# Substitutions in an antibody Fv against coenzyme PQQ synthesis protein D

The target was coenzyme PQQ synthesis protein D from Intestinibacter bartlettii.

Target sequence: MWFNVIMKIKSGYIFRNIADQPMVIPVSDRIADFNGIISLNEAGAFLWRLLEPGAERDELISALLGEYDLSRTDAEKDVDDFIKILSERNVLENQ

Starting Fv, numbered sequentially along each chain: VH: QVQLQQSRAELARPGASVKMSCKASGYTSTIYYMQWVKQRPGQALEWIGYILMALGIPKNNQKFKDKATLTADKSSSTAYMQLSSLTSDDSAVYYCARTDYRGHYWGQGTTLTVSS VL: DIVLTQSPAILSVTPGDSVSLSCRASQSVSERLHWYQQRSHESPRLLITYATTLASGIPSRFSGNGSGTDFTLNINSVETEDFGMYFCQQLSRGPRTFGGGTKLEIK

Predicted starting complex, target first:
């Protein structure tokens, strides 16, 4: 049986635009488990903001298709690549 | 099971403003775009713009930038469109719609009549 | 703005005929094109997404093809409920313009 996984950013990360560069900065308890500041491109910042309260993979793909002039294949790849980076950095809550 | 319920028909005078609503039901997520579309009688559809409900970020057709203001209240799953400085050319049926991976949904339309 | 030109403007057919409706874009929209049906006095109904994908609940007699600038909606064996207006819409960034429509009417 198929079901959608909701992915959500862990608490303790602050999103900031610094000199027009989107960045994610760990605070509080996250300083110890973080590889430094994550710099995001514009699409990454868009996806990060959607992931903060929680989102499904297909919701993120649909949002990219609505925001940018992308093929479905490119949007799927961009979302999956982004999720992989976030998972490798341990910034997603386990669900 | 998603339904879009639009506000009732409006009768307005030239120069006035109206604000119409589109409420989505059957959902818990706000990660979708609500589109607004104008259709004058016997005419083609005109795209007014959309708003990303989760972030409240609108994108307007430049043709409508001074005419239509799109807003969202994500807590009630309701999108709003305000039309300002009304003229007889604004008399039309206005639809809200969303199309995403869950499906395709159009509201029933709100008729605006602008008469002097 | 991307202009979508639909042809023919009016298509008169007998139930059971198979037809093709054309939508041409003034510049490439890749695959980002939807097809809608609108019966008289009703809201539009999505038929085809992204040029070729049949929307949920739409009969298999409808199909779409094309990419770039030239798109076709096919109706195999027209039924009486299929008469009405058909619109294409492009979804490139910027205004998501609609075509002028093709009226499918009974001969």
């Amino acid at each position: 049986m198929w079901f959608n996984v909701i992915m959500k950013i862990k608490s303790g990360y602050i999103f900031r635009n610094i000199a027009d560069q989107p960045m994610v900065i760990p605070v509080s308890d996250r300083i110890a488990d973080f590889n430094g500041i994550i710099s995001l491109n514009e699409a990454g910042a868009f996806l990060w903001r959607l992931l903060e309260p929680g989102a499904e993979r297909d919701e993120l793909i649909s949002a990219l298709l609505g925001e940018y002039d992308l093929s479905r294949t490119d949007a799927e790849k961009d979302v999956d690549d982004f999720i992989k980076i976030l998972s490798e950095r341990n910034v997603l809550e386990n669900q | 099971q998603v339904q879009l319920q639009q506000s009732r028909a409006e009768l307005a005078r030239p120069g006035a403003s109206v604000k119409m609503s589109c409420k989505a039901s059957g959902y818990t997520s706000t990660i979708y775009y609500m589109q607004w579309v104008k259709q004058r009688p016997g005419q083609a559809l005109e795209w007014i713009g959309y708003i990303l409900m989760a972030l409240g970020i609108p994108k307007n057709n430049q043709k409508f930038k001074d005419k239509a203001t799109l807003t969202a209240d994500k807590s009630s799953s309701t999108a709003y469109m305000q039309l300002s400085s009304l003229t007889s050319d604004d008399s039309a049926v206005y639809y809200c719609a969303r199309t995403d991976y869950r499906g395709h949904y159009w509201g029933q339309g709100t008729t605006l009549t602008v008469s002097s | 703005d991307i202009v979508l030109t639909q042809s023919p403007a009016i298509l008169s057919v007998t139930p059971g005929d198979s037809v093709s409706l054309s939508c041409r874009a003034s510049q490439s929209v890749s695959e980002r094109l939807h097809w809608y049906q609108q019966r008289s006095h009703e809201s539009p109904r999505l038929l085809i997404t992204y040029a070729t994908t049949l929307a949920s609940g739409i009969p298999s007699r409808f199909s779409g093809n094309g990419s770039g600038t030239d798109f076709t909606l096919n109706i195999n064996s027209v039924e009486t409920e299929d008469f009405g207006m058909y619109f294409c819409q492009q979804l490139s960034r910027g205004p998501r313009t609609f075509g002028g429509g093709t009226k499918l009417e009974i001969k």

All structures and effects on binding were computed, and none was measured experimentally.

## Step 1: Heavy-chain Tyr33Phe and light-chain Arg96Lys

Heavy-chain Tyr33, in CDR-H1, lay against target Ala63, Gly66 and Glu67, hydrogen-bonding to the Ala63 and Glu67 backbones and the Glu67 side chain. Light-chain Arg96, in CDR-L3, bonded to the target's Gly66 backbone.

Incorporating Tyr33Phe and Arg96Lys was predicted to boost affinity, and the variant became the working design. Phe33 kept the packing without the hydrogen bonds, while Lys96 made no lasting contact. Those bonds may have barely repaid the cost of removing water from polar groups, although the contacts alone did not explain the gain.

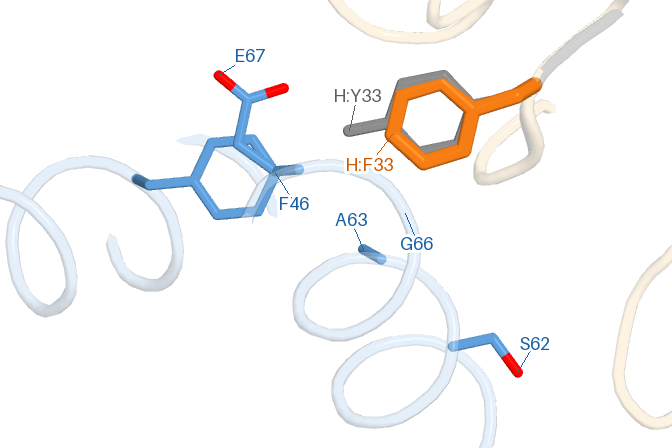
Heavy-chain Tyr33Phe, with the old side chain gray, the new one orange, and target residues including Ala63, Gly66 and Glu67 blue. Dashes in these pictures mark polar contacts in a single prediction; the text goes by what most predictions agree on, which may be fewer bonds.

## Step 2: Heavy-chain Phe33Asn and Leu52Asp, light-chain Tyr50Ile

Heavy-chain Phe33 covered target Ala63, Gly66 and Glu67, and Leu52, in CDR-H2, rested on target Phe46. Light-chain Tyr50, in CDR-L2, grazed target Leu65.

The variant showed far poorer predicted binding and was discarded. It could not be placed reliably on the target. Exchanging nonpolar side chains for small polar or charged ones plausibly undermined the packing, but no single substitution could be blamed.

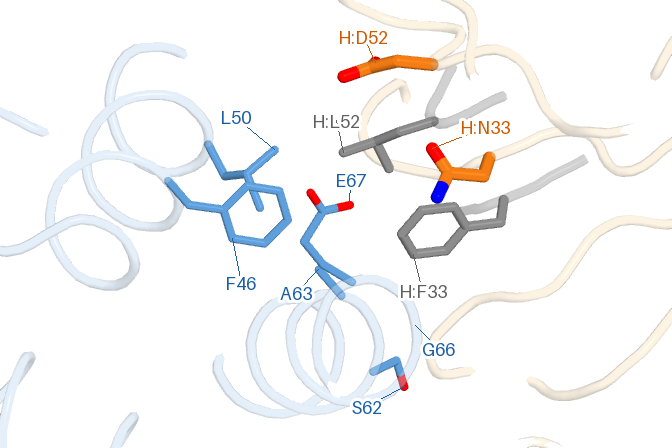
Heavy-chain Phe33Asn and Leu52Asp, overlaid on the earlier pose, near target Phe46, Ala63, Gly66 and Glu67.

## Step 3: Heavy-chain Ala54Ile and Lys59Arg

In CDR-H2, heavy-chain Ala54 just reached target Leu50, and Lys59 formed a salt bridge with target Glu67.

The pair could be called neutral for predicted binding and was not adopted. Arg59 preserved the salt bridge, while Ile54 only brushed target Leu50 and Pro53. Conserving the charge and adding little packing apparently left the interface much as it was.

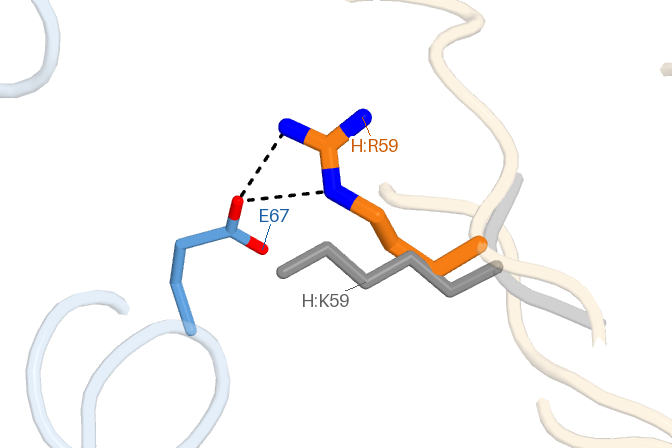
Heavy-chain Lys59Arg beside target Glu67.

## Step 4: Heavy-chain Lys59Tyr, Asp100Thr and Tyr101Glu

Heavy-chain Lys59 paired with target Glu67. In CDR-H3, Asp100 lightly touched target Ser62, while Tyr101 hydrogen-bonded to target Glu56 and lay across Asp58 and Glu59.

Incorporating these substitutions was predicted to reduce affinity sharply, so the working design stood. No dependable binding mode emerged. Charge repulsion was a likely contributor, since the variant removed a positive charge and introduced a carboxylate where the target was already acidic.

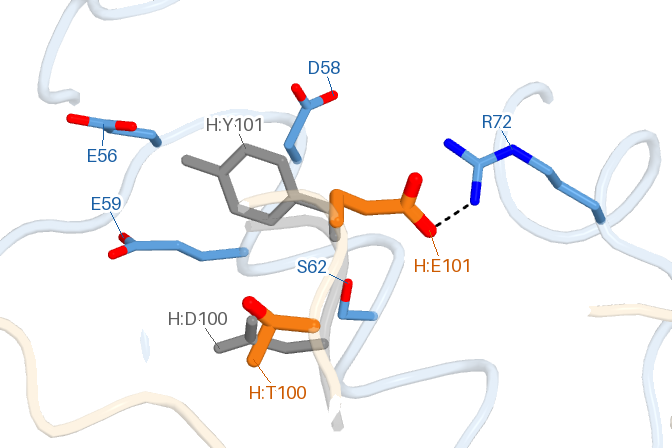
Heavy-chain Tyr101Glu and Asp100Thr near target Glu56, Asp58, Glu59 and Ser62.

## Step 5: Heavy-chain Ala54Leu, Tyr101Phe and His104Glu

Heavy-chain Ala54 grazed target Leu50, and heavy-chain Tyr101 engaged target Glu56, Asp58 and Glu59. His104, in CDR-H3, had no consistent target partner.

This variant showed better predicted binding, and all three substitutions were carried forward. Leu54 packed against target Leu50 and Pro53. Phe101 stayed on target Asp58 and Glu59 and made a backbone hydrogen bond to Ser62. Light-chain Lys96 replaced heavy-chain Tyr50 in bonding to the target's Gly66 backbone, and heavy-chain Arg102 lost a salt bridge with target Glu56. The tyrosine hydroxyl at heavy-chain 101 thus seemed dispensable, though the source of the gain was unresolved.

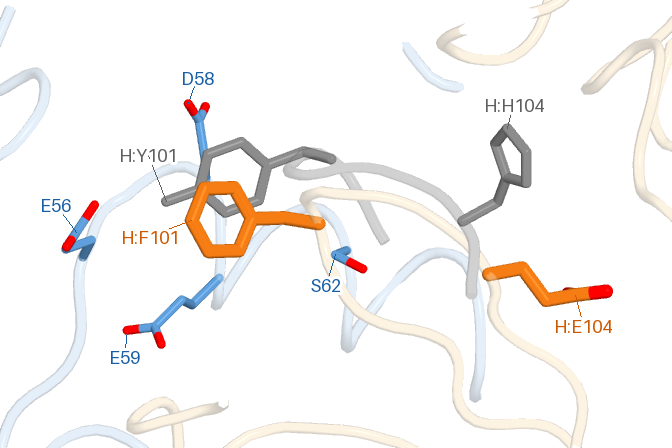
Heavy-chain Tyr101Phe and His104Glu with target Glu56, Asp58, Glu59 and Ser62.

## Step 6: Heavy-chain Leu55Asp and light-chain Ser92Tyr

Heavy-chain Leu55, in CDR-H2, nestled against Phe46, Arg49 and Leu50 on a target helix. Light-chain Ser92, in CDR-L3, hydrogen-bonded to target Asp69.

The combination was a heavy loser for predicted binding and was dropped. Asp55 made no stable contact, and Tyr92 scarcely reached target Asp69. Among other shifts, light-chain Arg32 lost its salt bridge to that aspartate, and heavy-chain Leu54 left target Pro53. A carboxylate probably suited the largely nonpolar patch poorly, while the bulky tyrosine may have disturbed its neighbours.

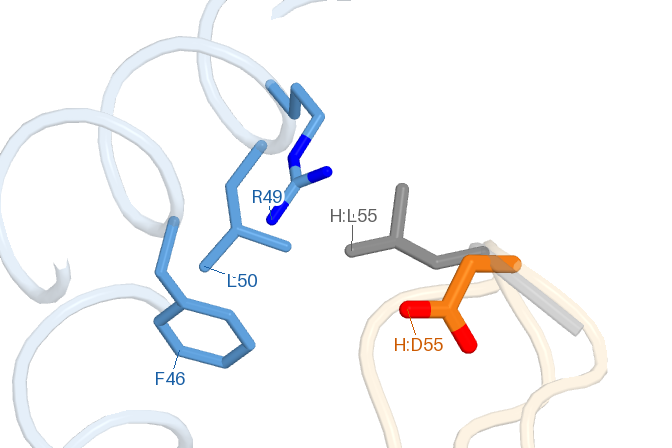
Heavy-chain Leu55Asp with target Phe46, Arg49 and Leu50.

## Step 7: Heavy-chain Leu54Ala and Pro58Ile

Heavy-chain Leu54 rested on target Leu50 and Pro53, whereas Pro58, also in CDR-H2, made no persistent contact.

Incorporating Leu54Ala and Pro58Ile raised the predicted affinity, and both entered the working design. The restored Ala54 only grazed target Leu50, Ile58 found no partner, and light-chain Lys96 lost its bond to target Gly66. However, heavy-chain Ile57 now packed against target Phe46. Replacing the rigid proline may have let the loop settle differently, although the smaller residue at 54 could also have contributed.

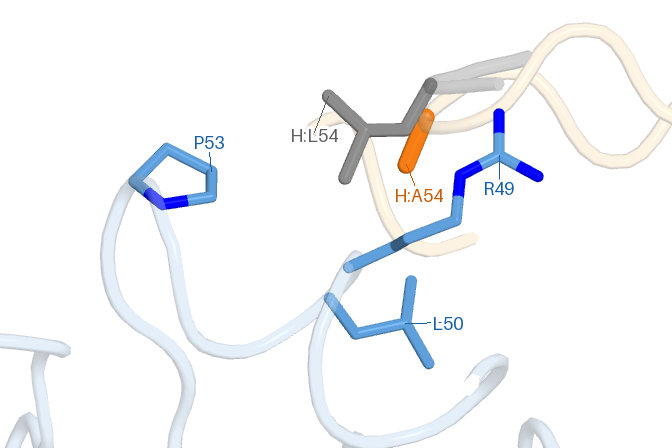
Heavy-chain Leu54Ala near target Arg49, Leu50 and Pro53.

## Step 8: Heavy-chain Leu52Phe and Leu55Asn

Both heavy-chain leucines touched target Phe46, with Leu55 also covering target Arg49 and Leu50.

The variant showed poorer predicted binding and was set aside. Phe52 spread across target Phe46, Leu50 and Ala63, but Asn55 kept only a faint contact with Phe46. The ring's wider reach apparently did not compensate for the packing lost at 55.

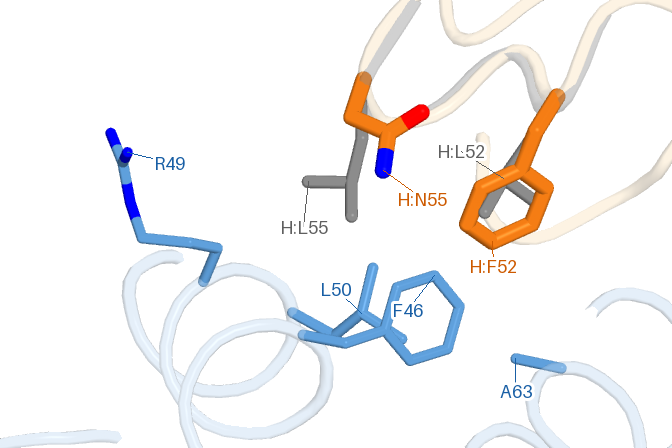
Heavy-chain Leu52Phe and Leu55Asn with target Phe46, Arg49, Leu50 and Ala63.

## Step 9: Light-chain Glu31Asp, Arg32Phe and Tyr50Trp

In CDR-L1, light-chain Glu31 lay against target Ser71. Its neighbour Arg32 hydrogen-bonded to the target backbone at Leu65, Tyr68 and Leu70, and both packed and formed a salt bridge with Asp69. Light-chain Tyr50 rested on target Leu65.

This set was a loser for predicted binding and was not kept. Trp50 still met target Leu65, but Asp31 lost contact. Phe32 lay on target Asp69 and Leu70 without polar bonds, and light-chain Ser92 lost its bond to Asp69. The likeliest cost was the arginine's network, which a phenyl ring cannot reproduce.

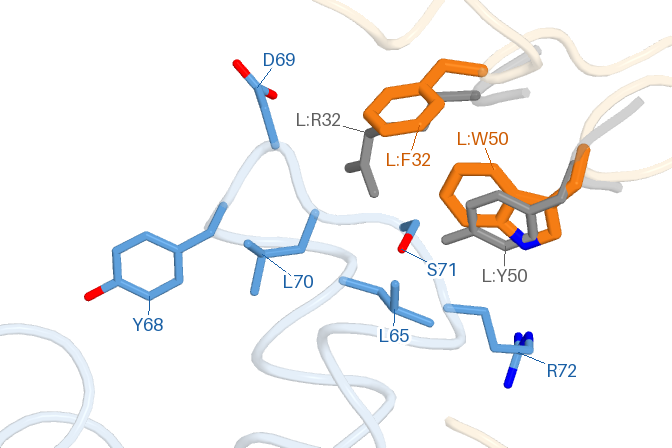
Light-chain Arg32Phe and Tyr50Trp near target Leu65, Tyr68, Asp69 and Leu70.

## Step 10: Heavy-chain Ile57Lys and light-chain Lys96Arg

Heavy-chain Ile57 leaned on target Phe46, and light-chain Lys96 only skimmed target Gly66.

Incorporating Ile57Lys and Lys96Arg left predicted affinity about the same, so the working design was retained. Arg96 bonded to the target's Gly66 backbone. Lys57 stayed on target Phe46 and formed a salt bridge with Glu67, but heavy-chain Lys59 lost its own. One lysine seemed simply to have taken over from another.

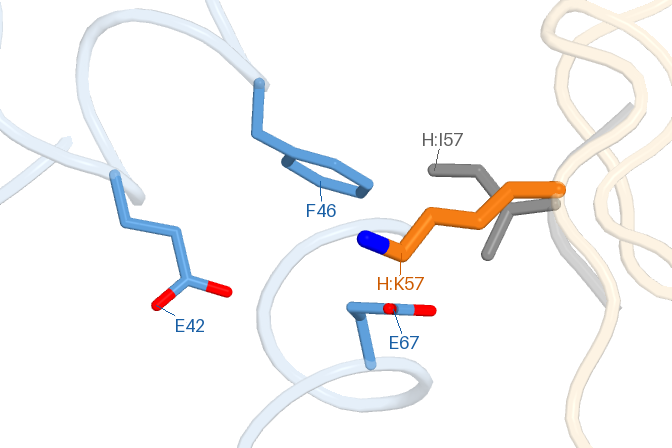
Heavy-chain Ile57Lys with target Glu42, Phe46 and Glu67.

## Step 11: Heavy-chain Thr28Ser, light-chain Glu31Asp and Lys96Arg

Heavy-chain Thr28, in CDR-H1, had no regular target contact. Light-chain Glu31 met target Ser71, and light-chain Lys96 grazed target Gly66.

The variant showed essentially unchanged predicted binding and was not adopted. Ser28 remained unengaged, and Asp31 brushed target Ser71 and Arg72. Arg96 and heavy-chain Lys59 gained hydrogen bonds to the target backbone at Gly66 and Glu67, respectively. These changes were presumably minor or offset one another.

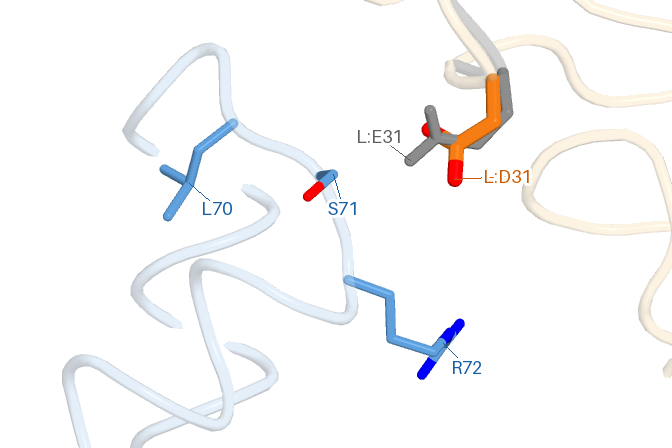
Light-chain Glu31Asp beside target Leu70, Ser71 and Arg72.

## Step 12: Heavy-chain Ala54Tyr and light-chain Arg32Ile

Heavy-chain Ala54 lightly touched target Leu50, while light-chain Arg32 held target Asp69 and the surrounding backbone.

The pair was a loser for predicted binding by a wide margin and was rejected. Tyr54 reached target Pro53, and Ile32 kept only packing against Asp69. As in step 9, losing the arginine's charge and hydrogen-bond donors was the probable cost, though the large tyrosine may have added to it.

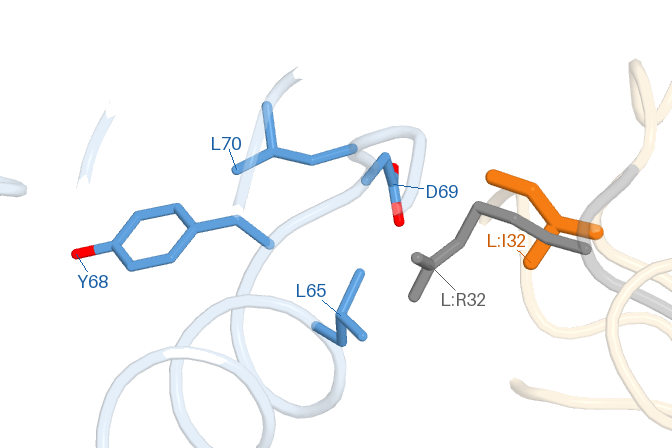
Light-chain Arg32Ile with target Leu65, Tyr68, Asp69 and Leu70.

## Step 13: Heavy-chain Phe33Asn and Phe101Lys

Both heavy-chain rings lay on helical target surface, Phe33 over Ala63, Gly66 and Glu67, and Phe101 over Asp58 and Glu59.

Incorporating Phe33Asn and Phe101Lys was predicted to reduce affinity greatly, and neither was kept. The modelled complex was too uncertain to assign contacts. Although lysine complemented the nearby acids in charge, that attraction apparently could not make up for removing both rings.

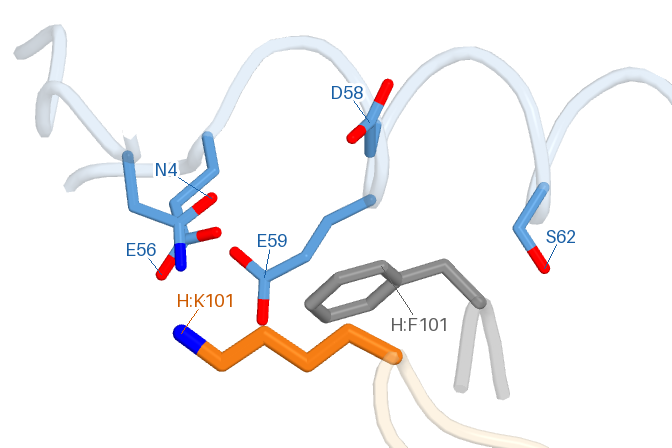
Heavy-chain Phe101Lys, superimposed on the earlier pose, near target Glu56, Asp58, Glu59 and Ser62.

## Step 14: Heavy-chain Phe33Ile and light-chain Arg32Trp

Heavy-chain Phe33 sat over target Ala63, Gly66 and Glu67, and light-chain Arg32 bonded to the target loop around Asp69.

This variant showed much poorer predicted binding, leaving the working design in place. It had no trustworthy docked arrangement. Isoleucine is nonpolar but lacks a flat face, and tryptophan is large but uncharged, so either substitution could have removed something important.

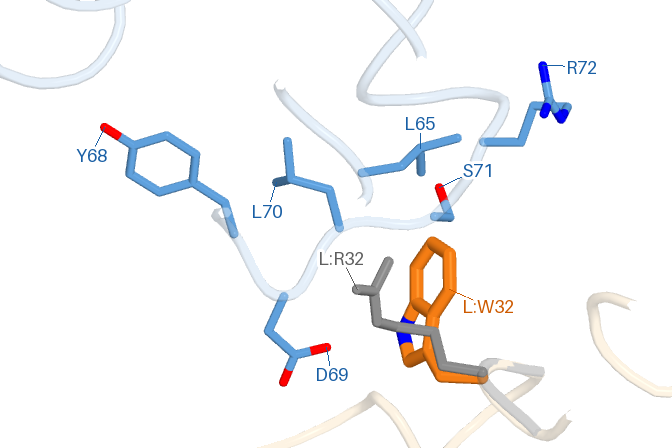
Light-chain Arg32Trp, overlaid on the earlier pose, with target Leu65, Tyr68, Asp69 and Leu70.

## Step 15: Heavy-chain Phe101Trp and light-chain Ser92Lys

Heavy-chain Phe101 covered target Asp58 and Glu59, with a backbone hydrogen bond to Ser62. Light-chain Ser92 bonded to target Asp69.

These substitutions counted as neutral for predicted binding and were not carried forward. Trp101 reproduced the phenylalanine's contacts, suggesting room for a larger ring. Lys92 packed and formed a salt bridge with target Asp69, while light-chain Tyr50 lost its packing against target Leu65. Another positive charge may have added little beside an aspartate that was already paired.

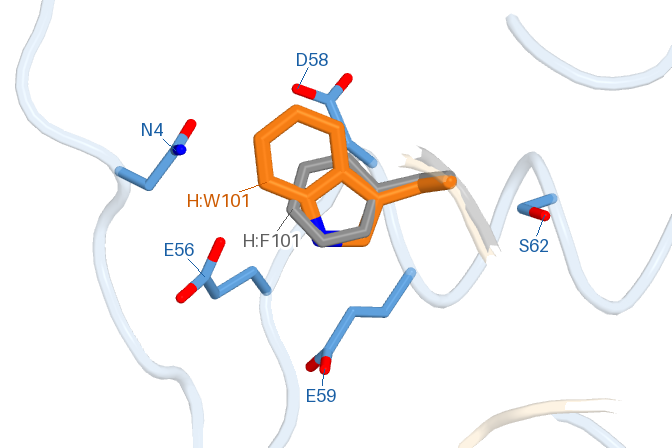
Heavy-chain Phe101Trp near target Glu56, Asp58, Glu59 and Ser62.

## Step 16: Heavy-chain Phe33Lys and light-chain Arg32Gln

Heavy-chain Phe33 contacted target Ala63, Gly66 and Glu67. Light-chain Arg32 engaged target Asp69 and the backbones of Leu65, Tyr68 and Leu70.

Incorporating Phe33Lys and Arg32Gln lowered predicted affinity steeply, and the variant was discarded. Lys33 packed only against target Gly66, and Gln32 kept only the bond to Leu70, although heavy-chain Tyr50 regained its bond to the target's Gly66 backbone. Each flexible replacement seemed to do just part of its predecessor's job.

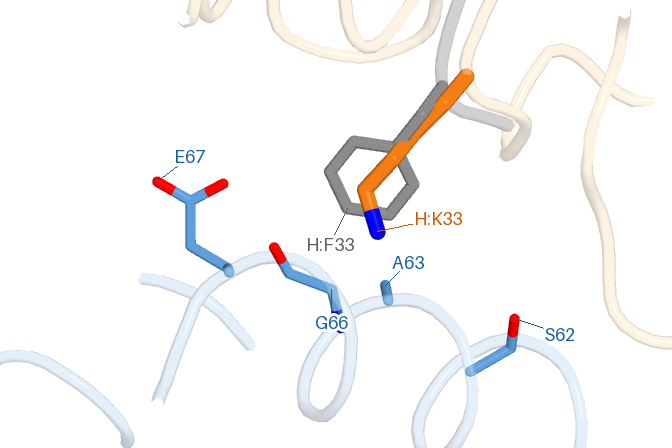
Heavy-chain Phe33Lys with target Ser62, Ala63, Gly66 and Glu67.

## Step 17: Heavy-chain Ile31Phe and Tyr50His

Heavy-chain Ile31, in CDR-H1, fitted against target Leu50, Ala55 and Glu59. Heavy-chain Tyr50, in CDR-H2, hydrogen-bonded to target Glu67.

The pair was a loser for predicted binding and was dropped. Both new residues kept the same partners, and heavy-chain Lys59 gained a bond to the target's Glu67 backbone, so the contacts did not explain the decline.

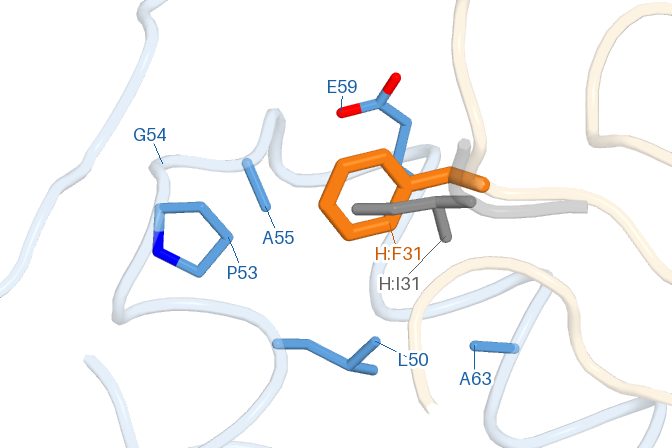
Heavy-chain Ile31Phe near target Leu50, Ala55 and Glu59.

## Step 18: Heavy-chain Phe33Tyr and Leu55Gly

Heavy-chain Phe33 rested on target Ala63, Gly66 and Glu67, and heavy-chain Leu55 on target Phe46, Arg49 and Leu50.

The variant showed poorer predicted binding and was not retained. Tyr33 packed against target Ala63 and Gly66 and recovered its bonds to the Ala63 and Glu67 backbones, while Gly55 made no lasting contact. Losing the leucine's packing was a likely cause, consistent with steps 6 and 8, although the restored hydroxyl may also have carried a cost.

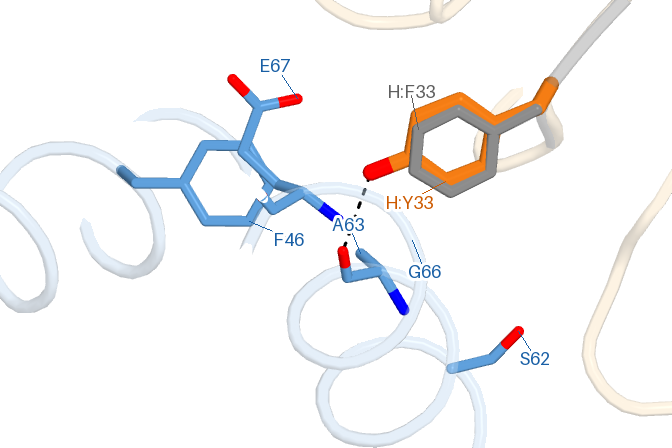
Heavy-chain Phe33Tyr with target Ala63, Gly66 and Glu67.

## The resulting design and the target's preferences

The best design came from step 7 and was predicted to bind far better than the starting Fv. It carried heavy-chain Tyr33Phe, Pro58Ile, Tyr101Phe and His104Glu, with light-chain Arg96Lys.

Final Fv: VH: QVQLQQSRAELARPGASVKMSCKASGYTSTIYFMQWVKQRPGQALEWIGYILMALGIIKNNQKFKDKATLTADKSSSTAYMQLSSLTSDDSAVYYCARTDFRGEYWGQGTTLTVSS VL: DIVLTQSPAILSVTPGDSVSLSCRASQSVSERLHWYQQRSHESPRLLITYATTLASGIPSRFSGNGSGTDFTLNINSVETEDFGMYFCQQLSRGPKTFGGGTKLEIK

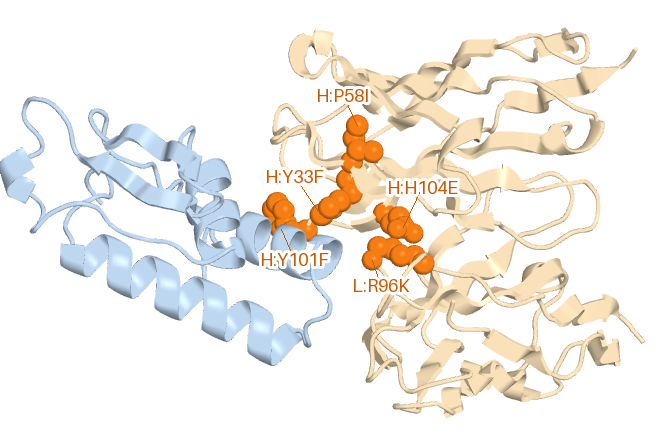
The final complex, with the target pale blue, the binder pale orange, and side chains that differ from the start as orange spheres.

Because substitutions always came in groups, preferences at individual positions remained inferences. The predictions favored aromatic rings on the target's helical surface: phenylalanine at heavy-chain 33 over Ala63 and Gly66, and phenylalanine or tryptophan at heavy-chain 101 over Asp58 and Glu59. They also favored nonpolar cover for target Phe46 and Leu50, supplied by heavy-chain Leu55 together with Ile31, Leu52 and Ile57.

Among polar contacts, the predictions favored arginine at light-chain 32, which engaged both target Asp69 and the nearby backbone, supported by light-chain Ser92 and Arg93. Lysine or arginine at heavy-chain 59 suited target Glu67, while heavy-chain 54 and light-chain 96 tolerated some variation.

The changes to avoid, by these predictions, were removing either ring, replacing light-chain Arg32, putting a polar residue or glycine at heavy-chain 55, and pointing a carboxylate at the target's acidic patch. Extra bonds to target residues that already had partners brought no evident gain in predicted binding.